# Editing a minibinder against a PIN-family toxin

A phenylalanine was the most distinctive residue of the site, its ring lying about one helical turn beyond a glycine. From there the surface ran across neighboring helices to an extended loop. The target was a putative toxin-antitoxin system toxin component of the PIN family, from Bacteria candidate phyla, and the binder had 63 residues. Every structure and binding effect here was computed, and none was measured.

Target sequence: MLKIVIDTNVFVSATITEKGKPAQILKAWREKKLEVIISPEILKEIGQVVFRHKIKKISFWTEKERYQFIEDLARICILTSGSLQLKQAVKHTQDHKFLIAAIEGKADYVVTGDRHLRDLGAYKGIKIVSANEFLQILETKRRTR

Starting binder: MVLKLSEEQRALYVLATFLEGVFKEDGESFSPEQIEKLAEIFRETKGDFEEVFRRFKEYLESQ

A model of the two together, with the target as the first chain:
Amino acid sequence: MLKIVIDTNVFVSATITEKGKPAQILKAWREKKLEVIISPEILKEIGQVVFRHKIKKISFWTEKERYQFIEDLARICILTSGSLQLKQAVKHTQDHKFLIAAIEGKADYVVTGDRHLRDLGAYKGIKIVSANEFLQILETKRRTR
Amino acid sequence: MVLKLSEEQRALYVLATFLEGVFKEDGESFSPEQIEKLAEIFRETKGDFEEVFRRFKEYLESQ
């Protein structure tokens, strides 16, 4: 089963656009078609972003749906310590948390729209893809070749 | 490293960490006393995250 790290902004996008690519990835995760790796730093960022006033204002999620999302994280995510240290693997060190979680959890993919991470293409054997690219990959594996 | 936690340990870990993101400034953490209160509320509500959030928020505002 595929293991992925999801950029926080992909989670945010799933709360804003009901039928977009990010929402489809979360659906696949809840249906247990893939595993999501998460670390303390990513989880804190989800808390900051998902419950921020600005996002709550434009999100279609109800409060109940937000709480259910956090319950799902607690129930079905692969939790990592986030203790691995990287020395400036990328220009924007804020993105290190996704690479750290991916390495610690042995992810197959990092799913992000961030141009700086995407420009790497891969890091230590972990592929860095967009939400659209990831859904194409998931669809191909589901059809079983 | 991947963490191996019991179901209750996972829920409390995720809740505490997530709520630090909601209520705390960068670099700040809940005190041991606040974590103990969160665990107490979690058990009293039988792990209902919505109710835990509501009660813990009230507790923090009362401090």

In the starting model, the binder's N-terminus lay along target I78 through S81. Its first helix crossed target L43, G47, F51 and A74, and its third helix met target Y67, I70 and E71. Each trial edited the best design so far, called the parent.

## Trial 1: R10M

The predicted effect of R10M on affinity was detrimental. In the binder's first helix, R10 had hydrogen-bonded to the backbone of target A74 and C77 while resting against target L79. Methionine touched A74 and L79 but could not donate those bonds, which probably accounted for the loss. Binder V14 also lost contact with L79.

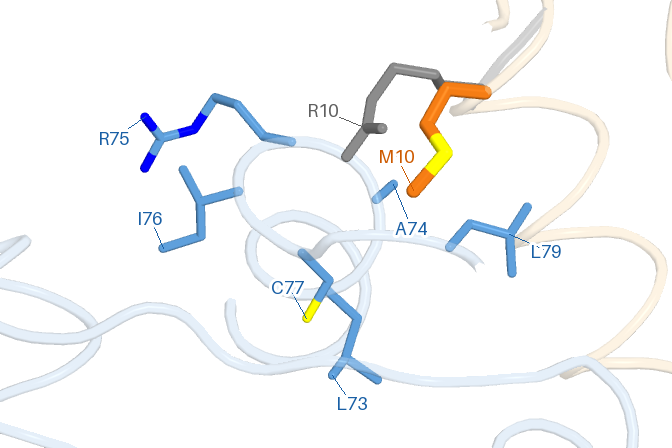
R10M near target A74, C77 and L79, with the old side chain in gray, the new one in orange and target residues in blue. The close-ups each come from a single predicted structure, whose polar contacts are dashed; the text counts only contacts that most of the models share.

## Trial 2: V14L

Introducing V14L brought a large decline in predicted binding. Leucine met the same target residues as valine had in this first-helix position: L43, A74 and L79. Binder R10, however, left L79, gaining contact with A74 and a hydrogen bond to the backbone of target L73. The rearrangement suggested that the longer side chain crowded a space that valine already filled.

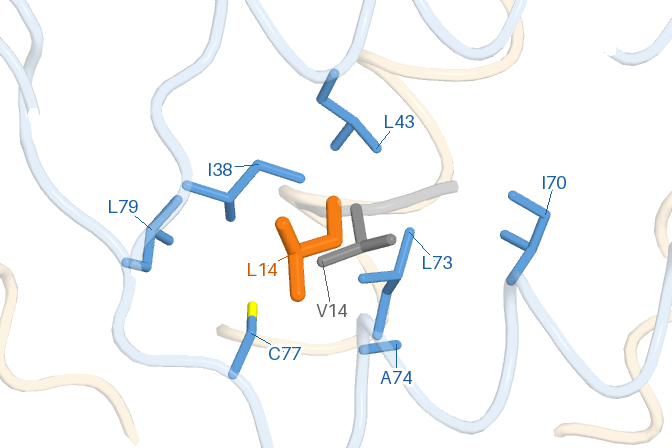
V14L among target L43, A74 and L79.

## Trial 3: V2F/R10E

Our calculations indicated that V2F/R10E strongly disfavored complex formation. In the parent, V2 in the binder's N-terminal loop lay against target I78, and R10 bonded to the target backbone. The edited complex could not be placed reliably, so its contacts were unknown. Glutamate is a poor partner for backbone carbonyls, but the bulkier residue at position 2 may also have contributed.

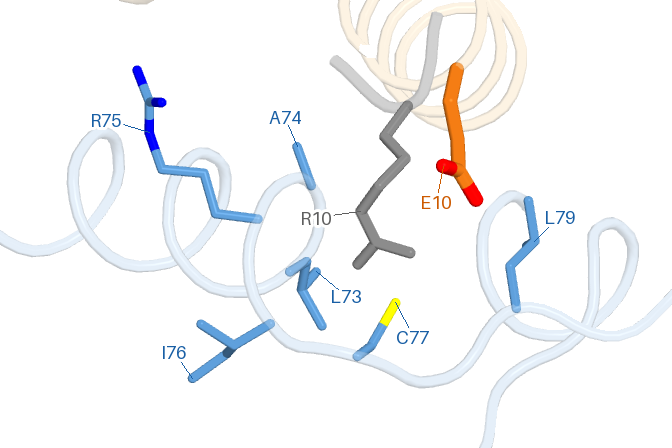
R10E near target A74, C77 and L79.

## Trial 4: V14Y

Compared with the parent, the binder carrying V14Y showed a large loss of predicted affinity. Tyrosine kept valine's partners and also reached target I38 and L73. Elsewhere, binder M1 lost a hydrogen bond to target S81, R10 left target L79, and E20 no longer lay against target K44. The ring apparently gained its reach by disturbing the surrounding fit.

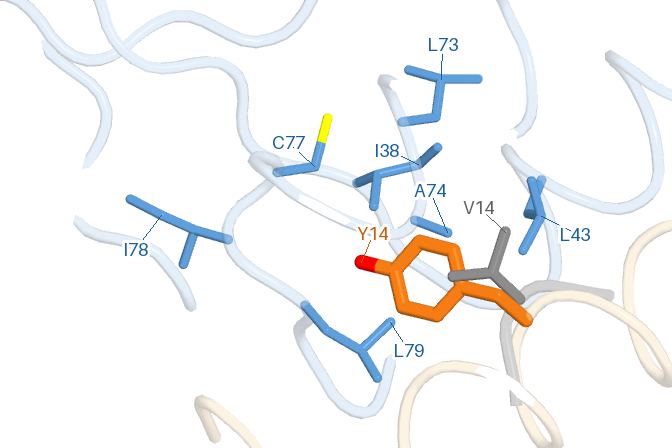
V14Y with target I38, L43, L73, A74 and L79.

## Trial 5: L3Y/G21T

Computationally, the L3Y/G21T binder bound far less favorably than the parent. Tyrosine preserved L3's backbone hydrogen bond with target L79 and its contacts with L79, T80 and S81. In the first helix, G21 had only grazed the target, whereas threonine pressed against target K44 and Q48.

Binder R10 gained interactions with target R75 and C77, and binder A11 met target A74. However, binder V14, T17 and E20 lost their packing with target L79, P40 and K44, respectively. Added bulk may have shifted the helix, though neither edit could be blamed alone.

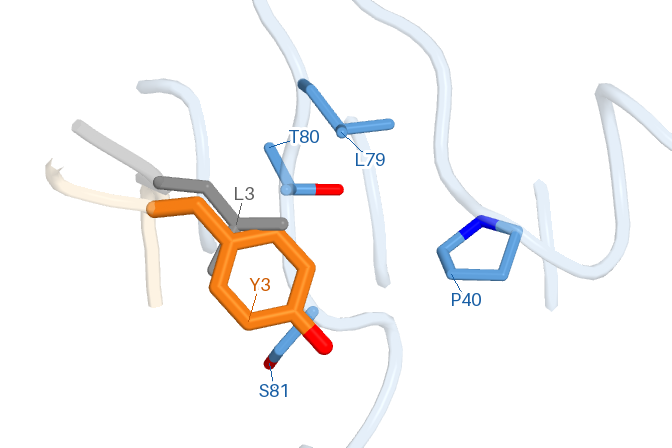
L3Y beside target L79, T80 and S81.

## Trial 6: V14I/G21T

The expected effect of V14I/G21T on affinity was detrimental. Isoleucine kept target L43 and A74 but traded L79 for L73, while T21 met target K44 and G47. Binder R10 switched a hydrogen bond from target C77 to R75. As in the previous trial with G21T, binder T17 and E20 lost packing with target P40 and K44. The result was consistent with crowding at either edited position.

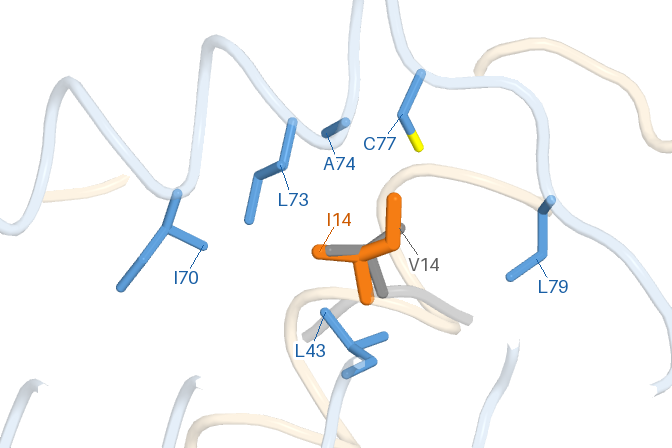
V14I among target L43, L73, A74 and L79.

## Trial 7: F18M/E50Y

Introducing F18M/E50Y produced no appreciable shift in predicted binding. Binder F18 had covered target L43, G47, F51 and I70. Methionine exchanged L43 for I46 and kept the rest, suggesting that a flexible hydrophobic chain could also cover this patch. In the binder's third helix, tyrosine lay against target Y67 as glutamate had. Opposing effects of the two edits could not be excluded.

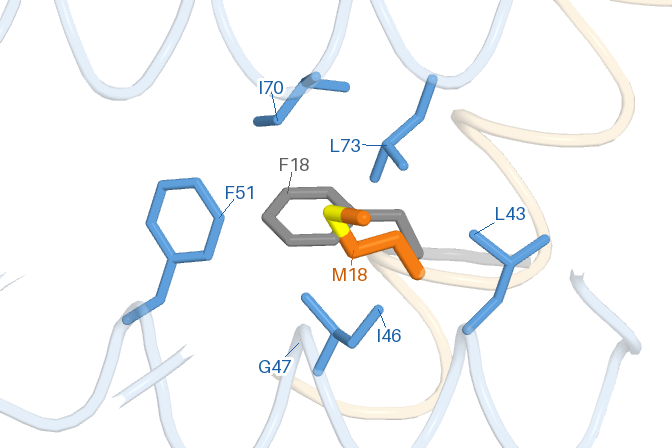
F18M with target L43, I46, G47, F51 and I70.

## Trial 8: E28D

Our calculations indicated that E28D was roughly neutral toward complex formation. Neither glutamate nor aspartate made lasting contact with the target from this binder loop. Shortening the side chain while keeping its charge probably left the interface undisturbed.

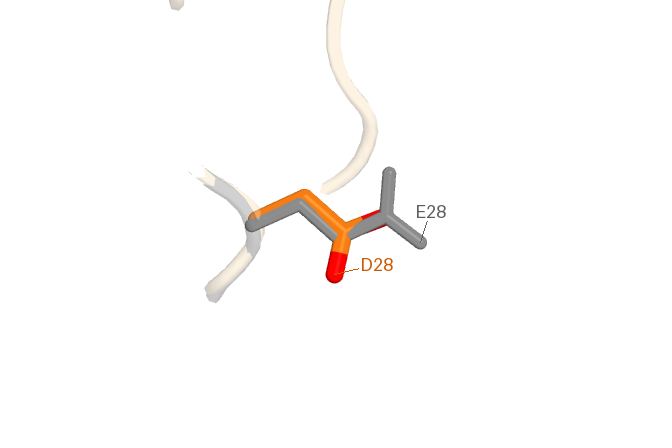
E28D, with no target residue close enough to be drawn.

## Trial 9: V22Q

Relative to the parent, the V22Q binder showed essentially no change in predicted affinity. V22, late in the binder's first helix, had touched target G47 and F51. Glutamine kept only F51, and binder F53 lost its own contact with that ring. These contacts seemed to contribute little.

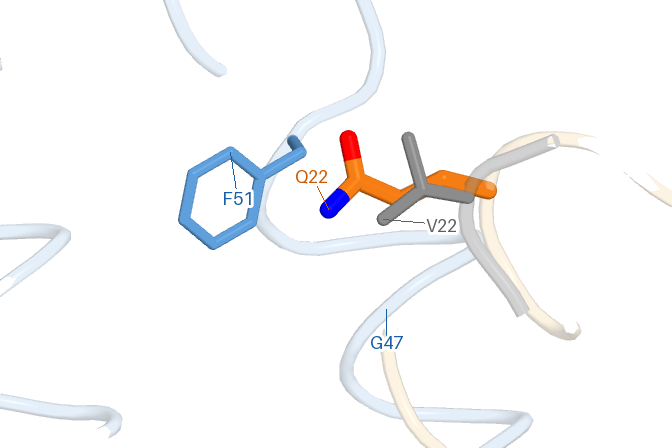
V22Q beside target G47 and F51.

## Trial 10: S29A

In the calculations, the S29A binder bound comparably to the parent. This loop serine had only brushed target K44, and alanine made no persistent contact. The hydroxyl was evidently dispensable.

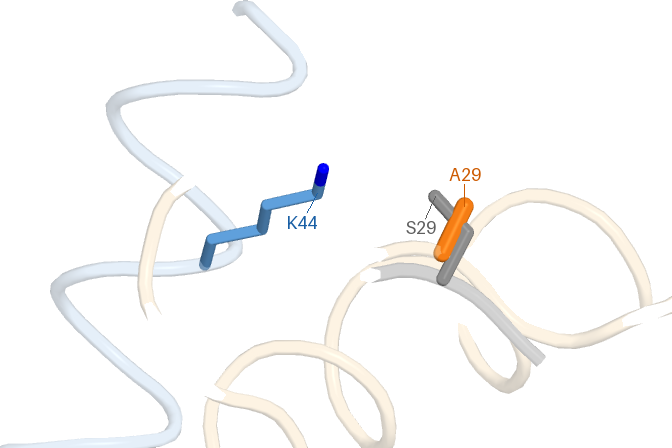
S29A near target K44.

## Trial 11: R10E/F18L

The computed effect of R10E/F18L on affinity was strongly detrimental. Glutamate kept contact with target L79 but lost arginine's hydrogen bonds to the backbone of A74 and C77. Leucine retained all of F18's partners, while binder V14 gained target L73 and binder F53 left target F51. Given the R10M result, losing arginine was a likely cause, although F18L was never tested alone.

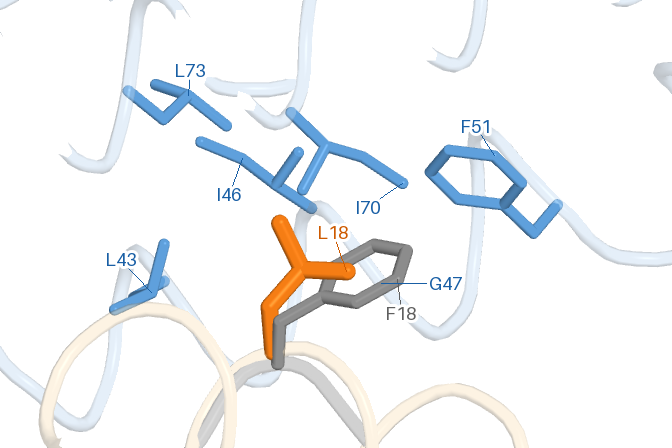
F18L with target L43, G47, F51 and I70.

## Trial 12: M1Q/Y13I

Introducing M1Q/Y13I lowered predicted binding. Glutamine kept M1's hydrogen bonds to target S81 and E104, which were made through the binder's backbone. In the first helix, Y13 had skimmed target P40, L79 and T80, whereas isoleucine settled against L79. Binder R10 gained a hydrogen bond to the backbone of target R75, and binder V14 reached target L73. These contacts did not explain the decline.

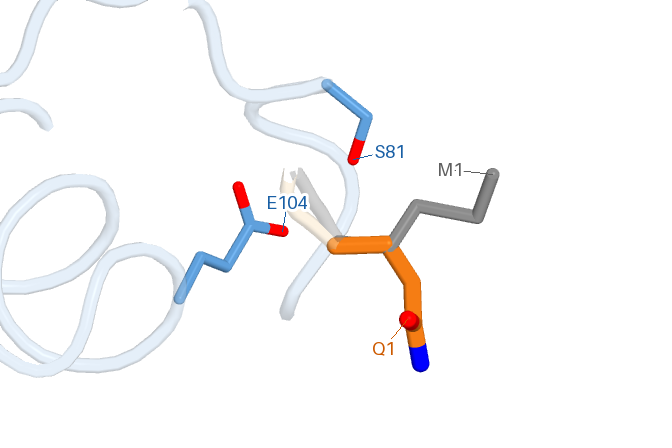
M1Q beside target S81 and E104.

## Trial 13: V2L

Our calculations indicated that V2L disfavored complex formation. Leucine lay against target I78 as valine had, but binder R10 and V14 both lost contact with target L79. Valine's beta branching suits an extended backbone, so replacing it may have altered how the N-terminus sat along the target loop.

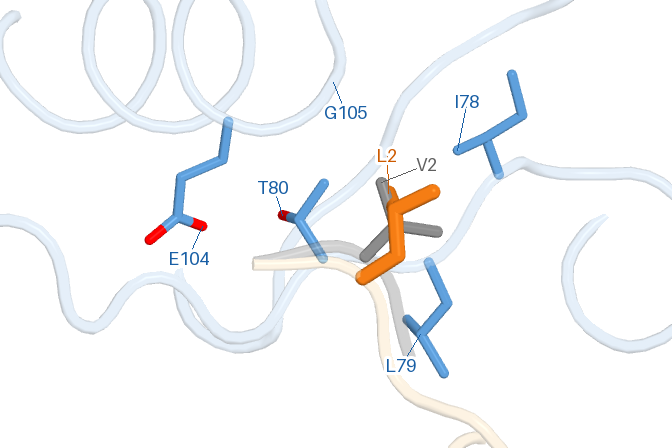
V2L near target I78, L79 and T80.

## Trial 14: V22E

The V22E binder showed about the same predicted affinity as the parent. Glutamate gave up valine's contacts with target G47 and F51. Binder Y13 gained target L43 and binder F53 gained target I70, while binder V14, T17 and E20 lost packing with target L79, P40 and K44. Together with V22Q, this suggested that position 22 tolerated polar residues. It also showed that those packing losses, seen earlier with G21T, did not always lower predicted affinity.

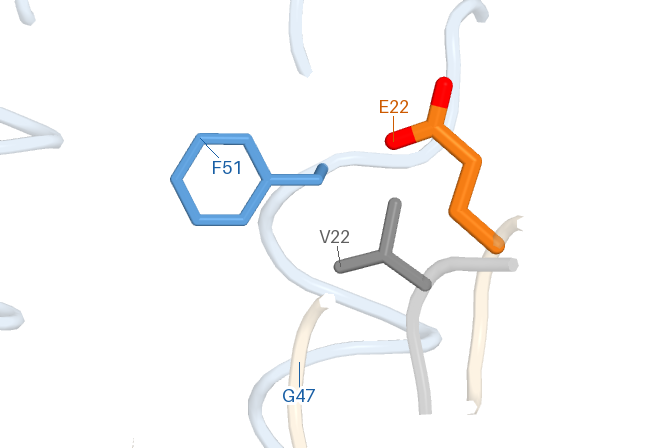
V22E near target G47 and F51.

## Trial 15: K4R/Y13H

Computationally, the K4R/Y13H binder bound more favorably than the parent. Neither lysine nor arginine at position 4, in the binder's N-terminal loop, held a contact with the target. Histidine remained lightly in touch with target P40 and L79 and lost tyrosine's faint contact with T80. The contacts offered no clear reason for the gain, and neither edit could be credited alone. Both were carried forward into the new parent.

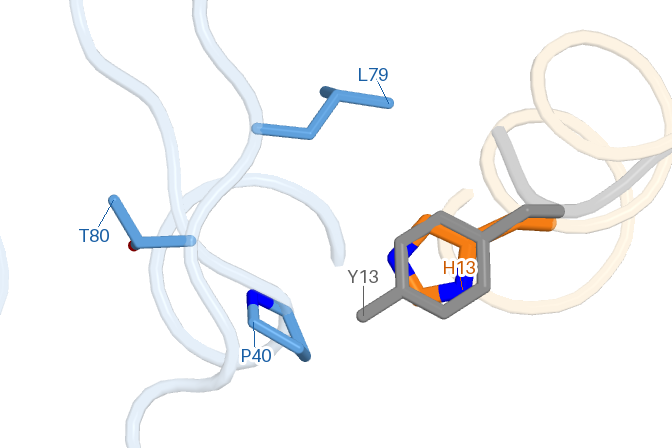
Y13H near target P40, L79 and T80.

## Trial 16: T17N

The predicted effect of T17N on affinity, against the K4R/Y13H parent, was strongly beneficial. Asparagine in the binder's first helix met the same target residues as threonine had: P40, L43 and K44. Its unbranched beta carbon may have fitted better, or its amide may have suited the polar surroundings of K44, but the unchanged contacts did not settle the question. The edit was kept.

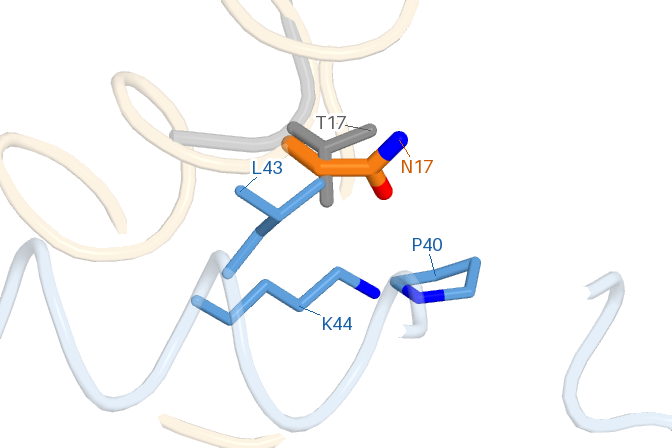
T17N with target P40, L43 and K44.

## The final design

The best design overall carried K4R/Y13H/T17N. Its predicted binding was far better than that of the starting binder, and its interface was modelled with confidence.

Final binder: MVLRLSEEQRALHVLANFLEGVFKEDGESFSPEQIEKLAEIFRETKGDFEEVFRRFKEYLESQ

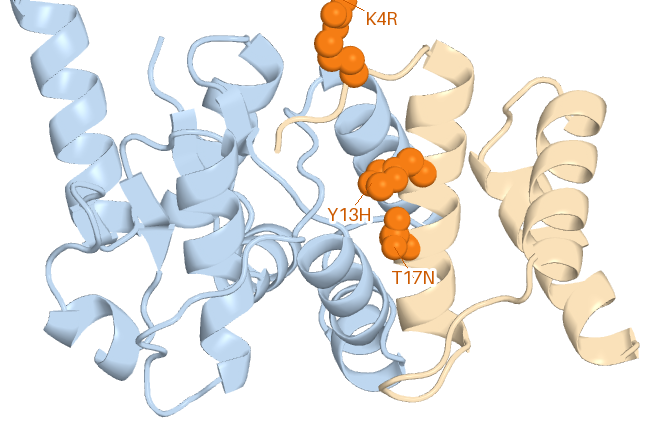
The final complex, with the target in pale blue, the binder in pale orange and the side chains at K4R, Y13H and T17N as orange spheres.

## What the predictions favored at this site

The predictions favored arginine at binder position 10, donating hydrogen bonds to the backbone of target A74 and C77, and compact valine at position 14, among target L43, L73, A74 and L79. At position 17, asparagine was strongly preferred to threonine against target P40, L43 and K44. Binder M1 and L3 bonded to the target loop through their backbones, and valine was preferred between them. R4 and H13 helped as a pair.

Binder F18 covered target G47, F51 and I70, where methionine also appeared acceptable. The E20 salt bridge to target K44, the D26 hydrogen bond to target Q48, and the contacts of binder F49 and F53 along the target's Y67 to A74 helix persisted, though those binder residues were never edited. Binder positions 22, 28 and 29 tolerated the changes tried.

The predictions argued against replacing R10 or enlarging V2 or V14. They also disfavored both designs containing G21T, as well as the M1Q/Y13I pair, although those edits were never isolated.